The target is a c-type cytochrome from an unclassified Neptuniibacter.

Target sequence: MKLKMKLPLLVLPLLLGEAVYADSQATYQQKCMACHDNGVAGAPKMTDRGAWTARLAERGIEGLYTSALKGRKAMPPKGACFDCSDEQIKRVVDFMVKGN

Starting minibinder sequence: SKERIRRYKRELRELQKIVKELEKIVKLLEDNLNIRAQLALIIEVQNGVEKLIEKEEKKGIDLSEMIDKALDWLVKTIPDFIKEVEEAVRRLQ

Here is the predicted structure of the unmutated complex.
Amino acid sequence: MKLKMKLPLLVLPLLLGEAVYADSQATYQQKCMACHDNGVAGAPKMTDRGAWTARLAERGIEGLYTSALKGRKAMPPKGACFDCSDEQIKRVVDFMVKGN
Amino acid sequence: SKERIRRYKRELRELQKIVKELEKIVKLLEDNLNIRAQLALIIEVQNGVEKLIEKEEKKGIDLSEMIDKALDWLVKTIPDFIKEVEEAVRRLQ
């Protein structure tokens, strides 16, 4: 019976990683999908992997973070999520660049 | 700080008047999902700026960096959106 009490401790790091990924997916769906699924106003589509690869090659990941945080063209600062932290926005950018 | 808050409110109010007129025109463009989505985004940003101004006013927290960026985005975006709406209206005729 005592052996069962050790299992939750080993599983906790995996659950934290899954929670961070799910948070990014939920944030994308709630705040970003309206424009980035359908290419509204020239937004690079999530399904257009070439567009993301080209932007990453041109500006690097830091350039993409800056664009998301400060706004760029038709994309408002933080995608209009003004109560999102900078870290949340960066994680969503990572999520979008990865293509998950 | 009170002067900055009054300036923010005045600028936001002027932008809101323009967008209310645009809403009337965009309703004539029911099938243009791209224009309607852009309008919805502009309105969402305006509502967010209003909340930021209220938060700074009520709590005394300095939110000027984010308010300035959001207002700057609106000031630059709305004229471009107006041109896009005008072009869409011309295509109906």
């Amino acid at each position: 019976m005592k052996l069962k009490m050790k299992l939750p401790l080993l599983v906790l790091p995996l659950l934290l990683g899954e929670a961070v990924y799910a948070d990014s997916q939920a944030t994308y769906q709630q705040k970003c999908m309206a424009c980035h699924d359908n290419g509204v106003a020239g937004a690079p589509k999530m399904t257009d992997r070439g567009a993301w690869t080209a932007r990453l090659a041109e500006r690097g990941i830091e350039g993409l973070y800056t664009s998301a945080l400060k706004g760029r063209k038709a994309m408002p600062p933080k995608g209009a999520c003004f109560d999102c932290s900078d870290e949340q926005i960066k994680r969503v950018v990572d999520f979008m660049v990865k293509g998950n | 700080s009170k002067e900055r808050i009054r300036r923010y409110k005045r600028e936001l109010r002027e932008l809101q008047k323009i967008v209310k007129e645009l809403e009337k025109i965009v309703k004539l463009l029911e099938d243009n999902l791209n224009i309607r989505a852009q309008l919805a985004l502009i309105i969402e940003v305006q509502n967010g700026v209003e909340k930021l101004i209220e938060k700074e006013e009520k709590k005394g927290i300095d939110l000027s960096e984010m308010i300035d960026k959001a207002l700057d985005w609106l000031v630059k975006t709305i004229p471009d959106f107006i041109k896009e709406v005008e072009e869409a209206v011309r295509r109906l005729q």

All structures and binding outcomes here are computed predictions, with no experimental measurements behind them.

The predicted interface for the first binder mutant, Glu44→Phe, is far worse than that of the starting design. Glu44, on the binder's second helix, rests against target Ala80, whereas the phenylalanine mutant has no reliable binding mode. A rigid aromatic ring may fit poorly here, and removing the negative charge near target Lys31 may add to the cost.

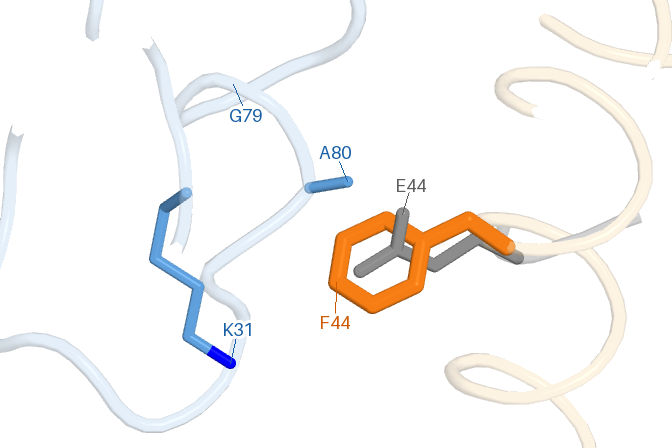
Binder Glu44→Phe beside target Lys31, Gly79 and Ala80, with the old side chain in gray, the new one in orange and target residues in blue. The close-ups each come from a single predicted structure, whose polar contacts are dashed; the text follows the consensus of the predictions, so the two can differ.

Trp73→Phe, compared with the starting design, is predicted to reduce affinity for the target. From the binder's third helix, Trp73 hydrogen-bonds to the backbone of target Lys73 and Met75 and lies against Ala74, Met75, Pro76 and Pro77 in the same loop. The mutant cannot be placed with confidence. Phenylalanine is smaller and lacks the indole NH donor, so aromatic character alone appears insufficient.

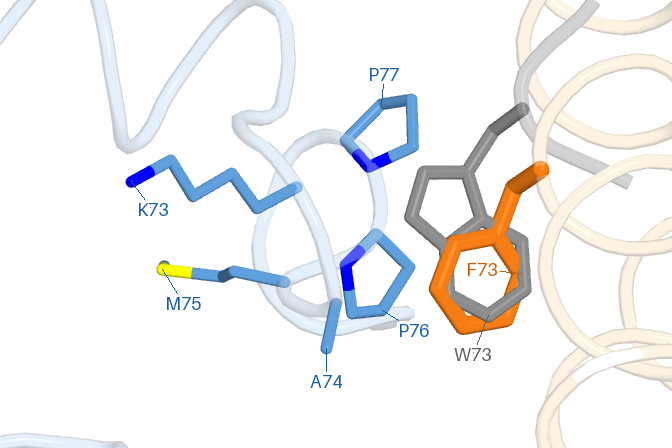
Binder Trp73→Phe with the target loop from Lys73 to Pro77.

Computationally, the binder carrying Glu44→Lys and Leu52→Arg binds less favorably than the starting design. Both second-helix positions keep their target partners, Ala80 and Phe82 respectively, but Lys44 brings a positive charge close to target Lys31. Repulsion there is a plausible cause, as is setting a charged arginine against a nonpolar ring, and the two effects cannot be separated.

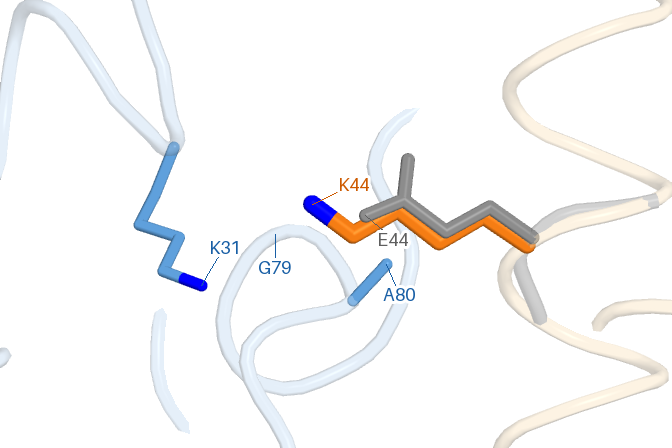
Binder Glu44→Lys near target Lys31, Gly79 and Ala80.

With Leu41→Tyr, the modelled interface is much poorer than that of the starting design. Binder Leu41, on the second helix, makes a nonpolar contact with target Pro76, and no dependable complex emerges once it is replaced. The space beside the proline probably cannot accommodate a long, flat phenol group.

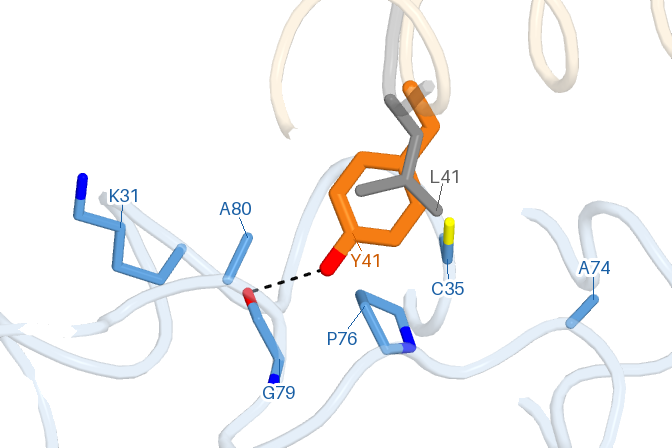
Binder Leu41→Tyr among target Lys31, Cys35, Ala74, Pro76, Gly79 and Ala80.

Leu41→Phe is predicted to reduce affinity sharply relative to the starting design. The leucine's contact with target Pro76 again gives way to an uncertain binding mode. Because phenylalanine lacks the tyrosine hydroxyl, the size and shape of the ring are the likelier problem in both mutants.

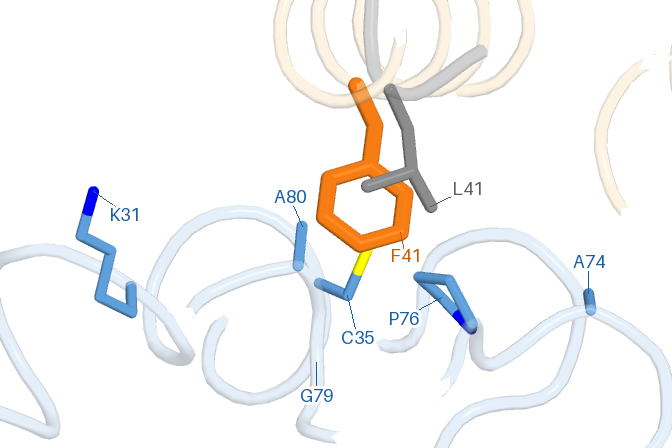
Binder Leu41→Phe with nearby target residues, including Lys31, Cys35 and Pro76.

In the calculations, the binder carrying Leu41→Ile binds comparably to the starting design. Isoleucine keeps the contact with target Pro76 and also reaches target Cys35, while elsewhere binder Asn34 gains a hydrogen bond to the backbone of target Ala41. The site seems to accept an aliphatic side chain of leucine's size. The added contacts bring no clear advantage, however, and the substitution is not carried forward.

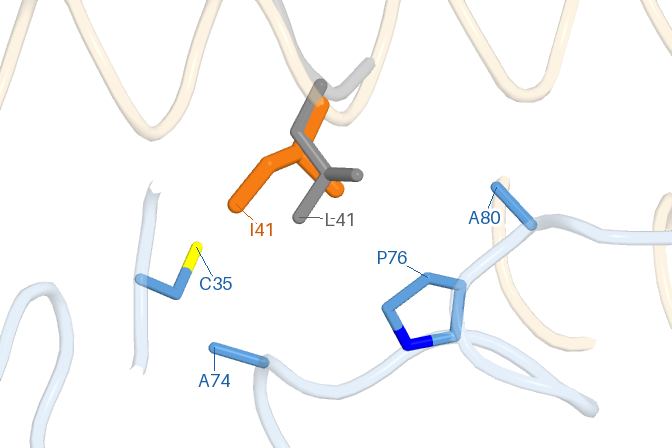
Binder Leu41→Ile beside target Cys35, Ala74, Pro76 and Ala80.

The interface computed for Gly48→Tyr is far worse than that of the starting design. Gly48, on the binder's second helix, only grazes target Phe82, and with tyrosine in its place the binder finds no well-defined position on the target. The absence of a side chain may be what leaves room for the target's ring to approach the helix.

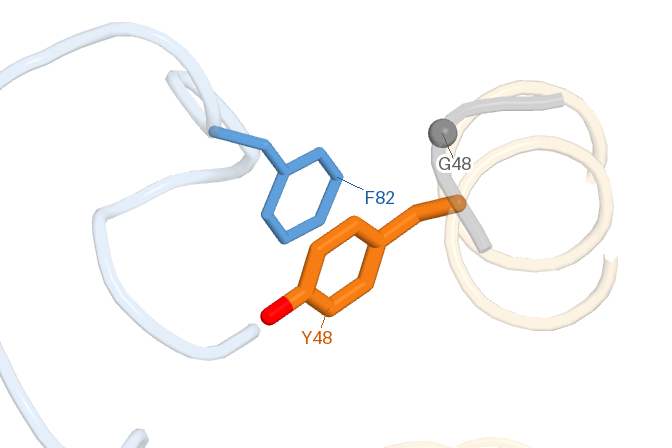
Binder Gly48→Tyr and target Phe82.

Val45→Ile, compared with the starting design, is expected to weaken binding greatly. Binder Val45 touches both Pro76 and Phe82 of the target from the second helix, but the mutant's placement is too uncertain to assign contacts. Isoleucine preserves the branching and hydrophobicity of valine while adding a single carbon, which suggests that this part of the interface is already tightly filled.

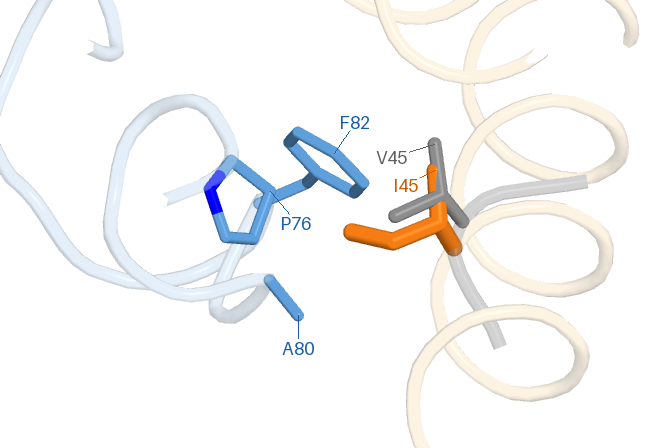
Binder Val45→Ile with target Pro76, Ala80 and Phe82.

As modelled, the binder carrying Leu52→Gly binds far less favorably than the starting design. Binder Leu52 lies against target Phe82, and removing its side chain leaves no convincing complex. The loss of nonpolar cover for the ring probably matters, and glycine's flexibility may also destabilize the second helix.

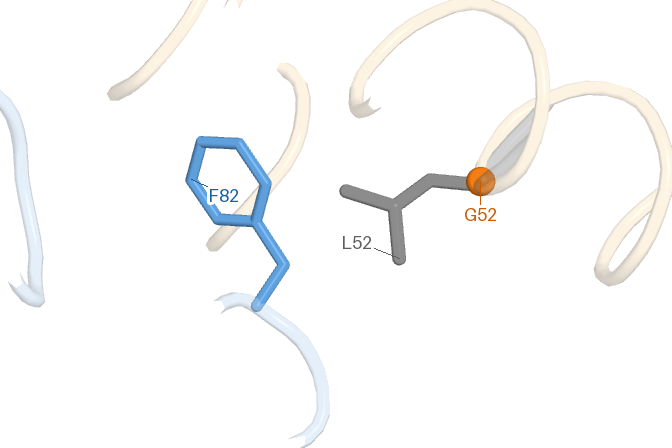
Binder Leu52→Gly near target Phe82, with the mutant superimposed on the earlier design's pose.

The predicted interface for Gly48→Ala is worse than that of the starting design, which is still the best design so far. The glycine's glancing contact with target Phe82 is again replaced by an unresolved binding mode. The penalty is smaller than with tyrosine, consistent with crowding that begins at a methyl group and grows with side-chain size, even though alanine generally favors helices.

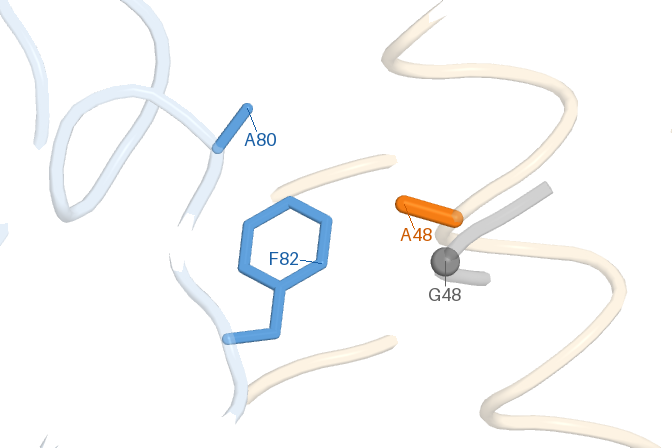
Binder Gly48→Ala beside target Ala80 and Phe82.

Asn34→Asp, compared with the starting design, is predicted to enhance affinity for the target. On the binder's second helix, Asn34 only brushes target Gly39, Val40 and Ala41, whereas aspartate forms a hydrogen bond to the backbone of that alanine. A carboxylate is a strong acceptor for a backbone NH, which may explain why it helps when the bond made by neutral asparagine in the Leu41→Ile mutant came with no net gain. This mutant becomes the best design so far, and Asp34 is carried forward.

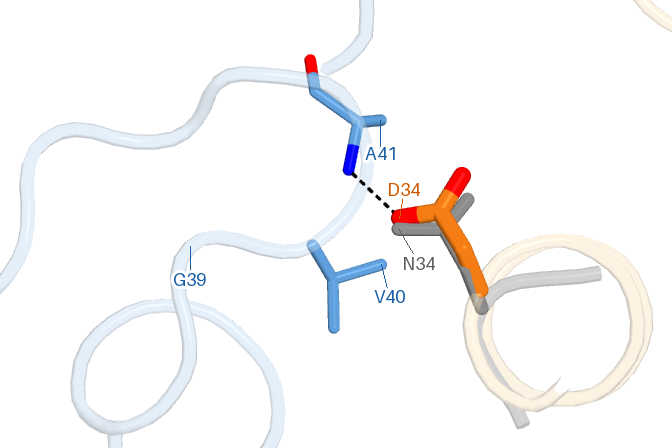
Binder Asn34→Asp with target Gly39, Val40 and Ala41.

Computationally, the binder carrying Glu44→Asp and Leu52→Ser binds much less favorably than the best design so far. The original residues contact target Ala80 and Phe82 respectively, while the double mutant cannot be positioned reliably. Aspartate keeps the charge but shortens the reach, and serine offers the target's ring little nonpolar surface. Either change, or both, could be responsible.

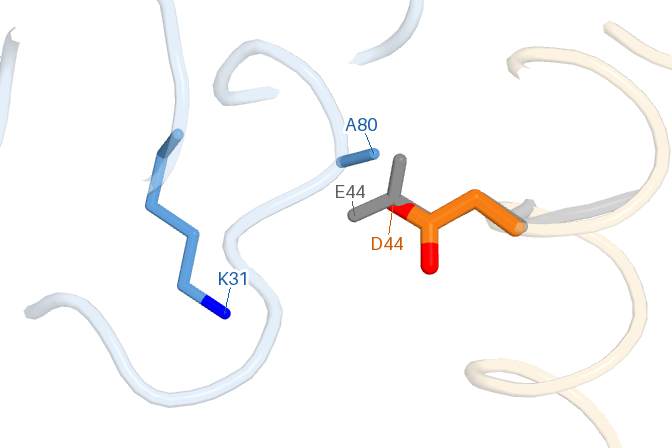
Binder Glu44→Asp near target Lys31 and Ala80.

For Leu41→Phe, now made in the binder containing Asp34, the modelled interface is far worse than that of the best design so far. As before, exchanging the leucine that meets target Pro76 leaves no trustworthy binding mode. The hydrogen bond from Asp34 apparently cannot compensate for an aromatic ring at this site.

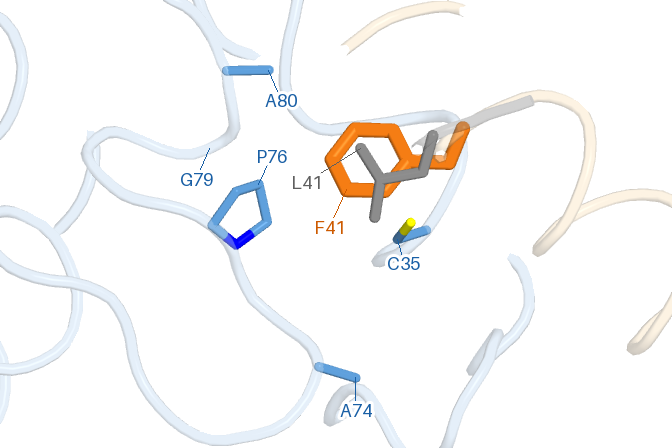
Binder Leu41→Phe among target Cys35, Ala74, Pro76, Gly79 and Ala80.

Gln38→Lys together with Glu44→Ser is predicted to reduce affinity greatly compared with the best design so far. On the binder's second helix, Lys38 touches target Ala41 as the glutamine does, but Ser44 scarcely reaches target Ala80. The pair also makes the binder more positive, which may be unfavorable against a target surface bearing several lysines. The diminished contact and the charge shift are both possible causes, and neither substitution is tested alone.

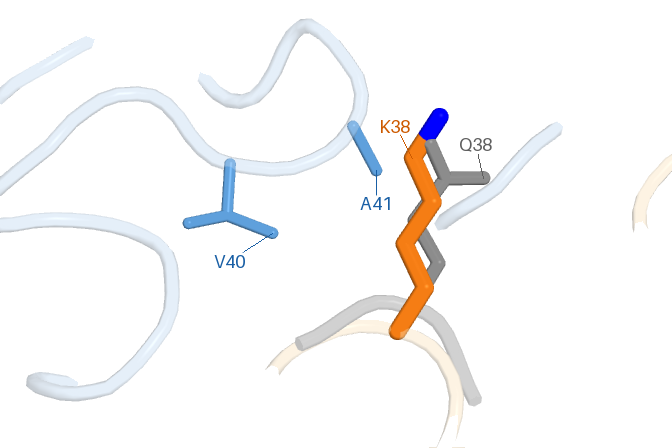
Binder Gln38→Lys beside target Val40 and Ala41.

In the calculations, the binder carrying Asp34→Glu binds less well than the best design so far. Glutamate retains the hydrogen bond to the backbone of target Ala41 and adds a contact with target Val40, so the contacts alone do not explain the decline. A longer, more flexible side chain may cost more to hold in place for the same bond. Asp34 is retained.

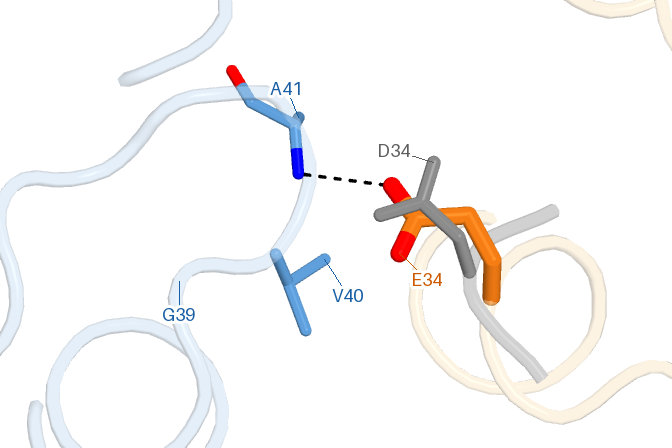
Binder Asp34→Glu with target Gly39, Val40 and Ala41.

The interface computed for Ile25→Leu with Lys69→Leu is better than that of the best design so far. Position 25, on the binder's first helix, makes no persistent target contact with either side chain. On the third helix, Lys69 lies against target Lys70, and leucine keeps that contact while adding one with target Pro77. Extra nonpolar packing and the removal of a positive charge beside a target lysine could account for the gain, although a contribution from Leu25 through the binder's fold cannot be excluded. Both substitutions are carried forward.

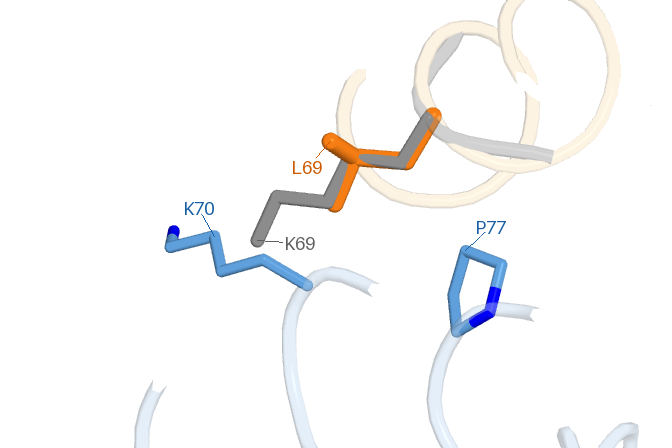
Binder Lys69→Leu beside target Lys70 and Pro77.

Thr77→Phe, compared with the best design so far, is predicted to enhance affinity for the target. Thr77, one helical turn beyond Trp73 on the binder, has only marginal contact with target Lys73, whereas phenylalanine settles against target Ala74. The larger ring probably spans a gap that threonine cannot, extending the nonpolar surface begun by the tryptophan. The substitution is kept.

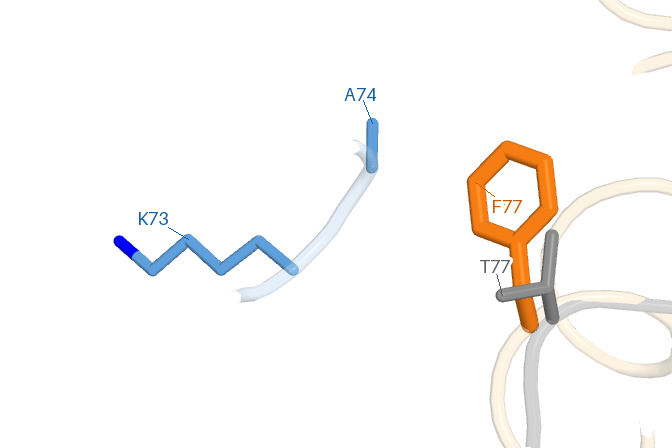
Binder Thr77→Phe with target Lys73 and Ala74.

The best design overall combines Ile25→Leu, Asn34→Asp, Lys69→Leu and Thr77→Phe. It is predicted to bind far better than the starting design, and its interface is modelled with confidence.

Final sequence: SKERIRRYKRELRELQKIVKELEKLVKLLEDNLDIRAQLALIIEVQNGVEKLIEKEEKKGIDLSEMIDLALDWLVKFIPDFIKEVEEAVRRLQ

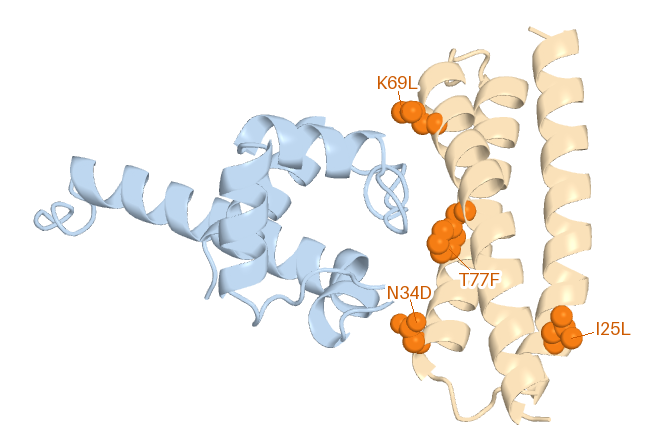
The whole final complex, with the target in pale blue, the binder in pale orange and the side chains that differ from the start as orange spheres.

The predictions favor a binder that fits closely around the target loop from Lys73 to Phe82. On the binder, this means tryptophan at position 73 for both backbone hydrogen bonding and packing, leucine or isoleucine at 41 against target Pro76, and valine at 45 against target Pro76 and Phe82. Binder Leu52, Met66 and Ala70 give the target's phenylalanine nonpolar surroundings, while Gly48 appears to leave it room. Glutamate is preferred at binder position 44, beside target Ala80 and near target Lys31, although most of its alternatives come paired with another substitution.

Around this core, the predictions favor a short hydrogen-bond acceptor, aspartate, at binder position 34, next to the contacts that Ala37 and Gln38 make with target Val40 and Ala41. They also favor phenylalanine at binder position 77 and leucine at 69, the latter assessed only together with Leu25. They disfavor aromatic rings at binder positions 41 and 44, added bulk at 45 or 48, glycine at 52, phenylalanine at 73 and the longer glutamate at 34. Positive charge at 38 or 44 and polar side chains at 52 also look unfavorable, on the weaker evidence of double mutants.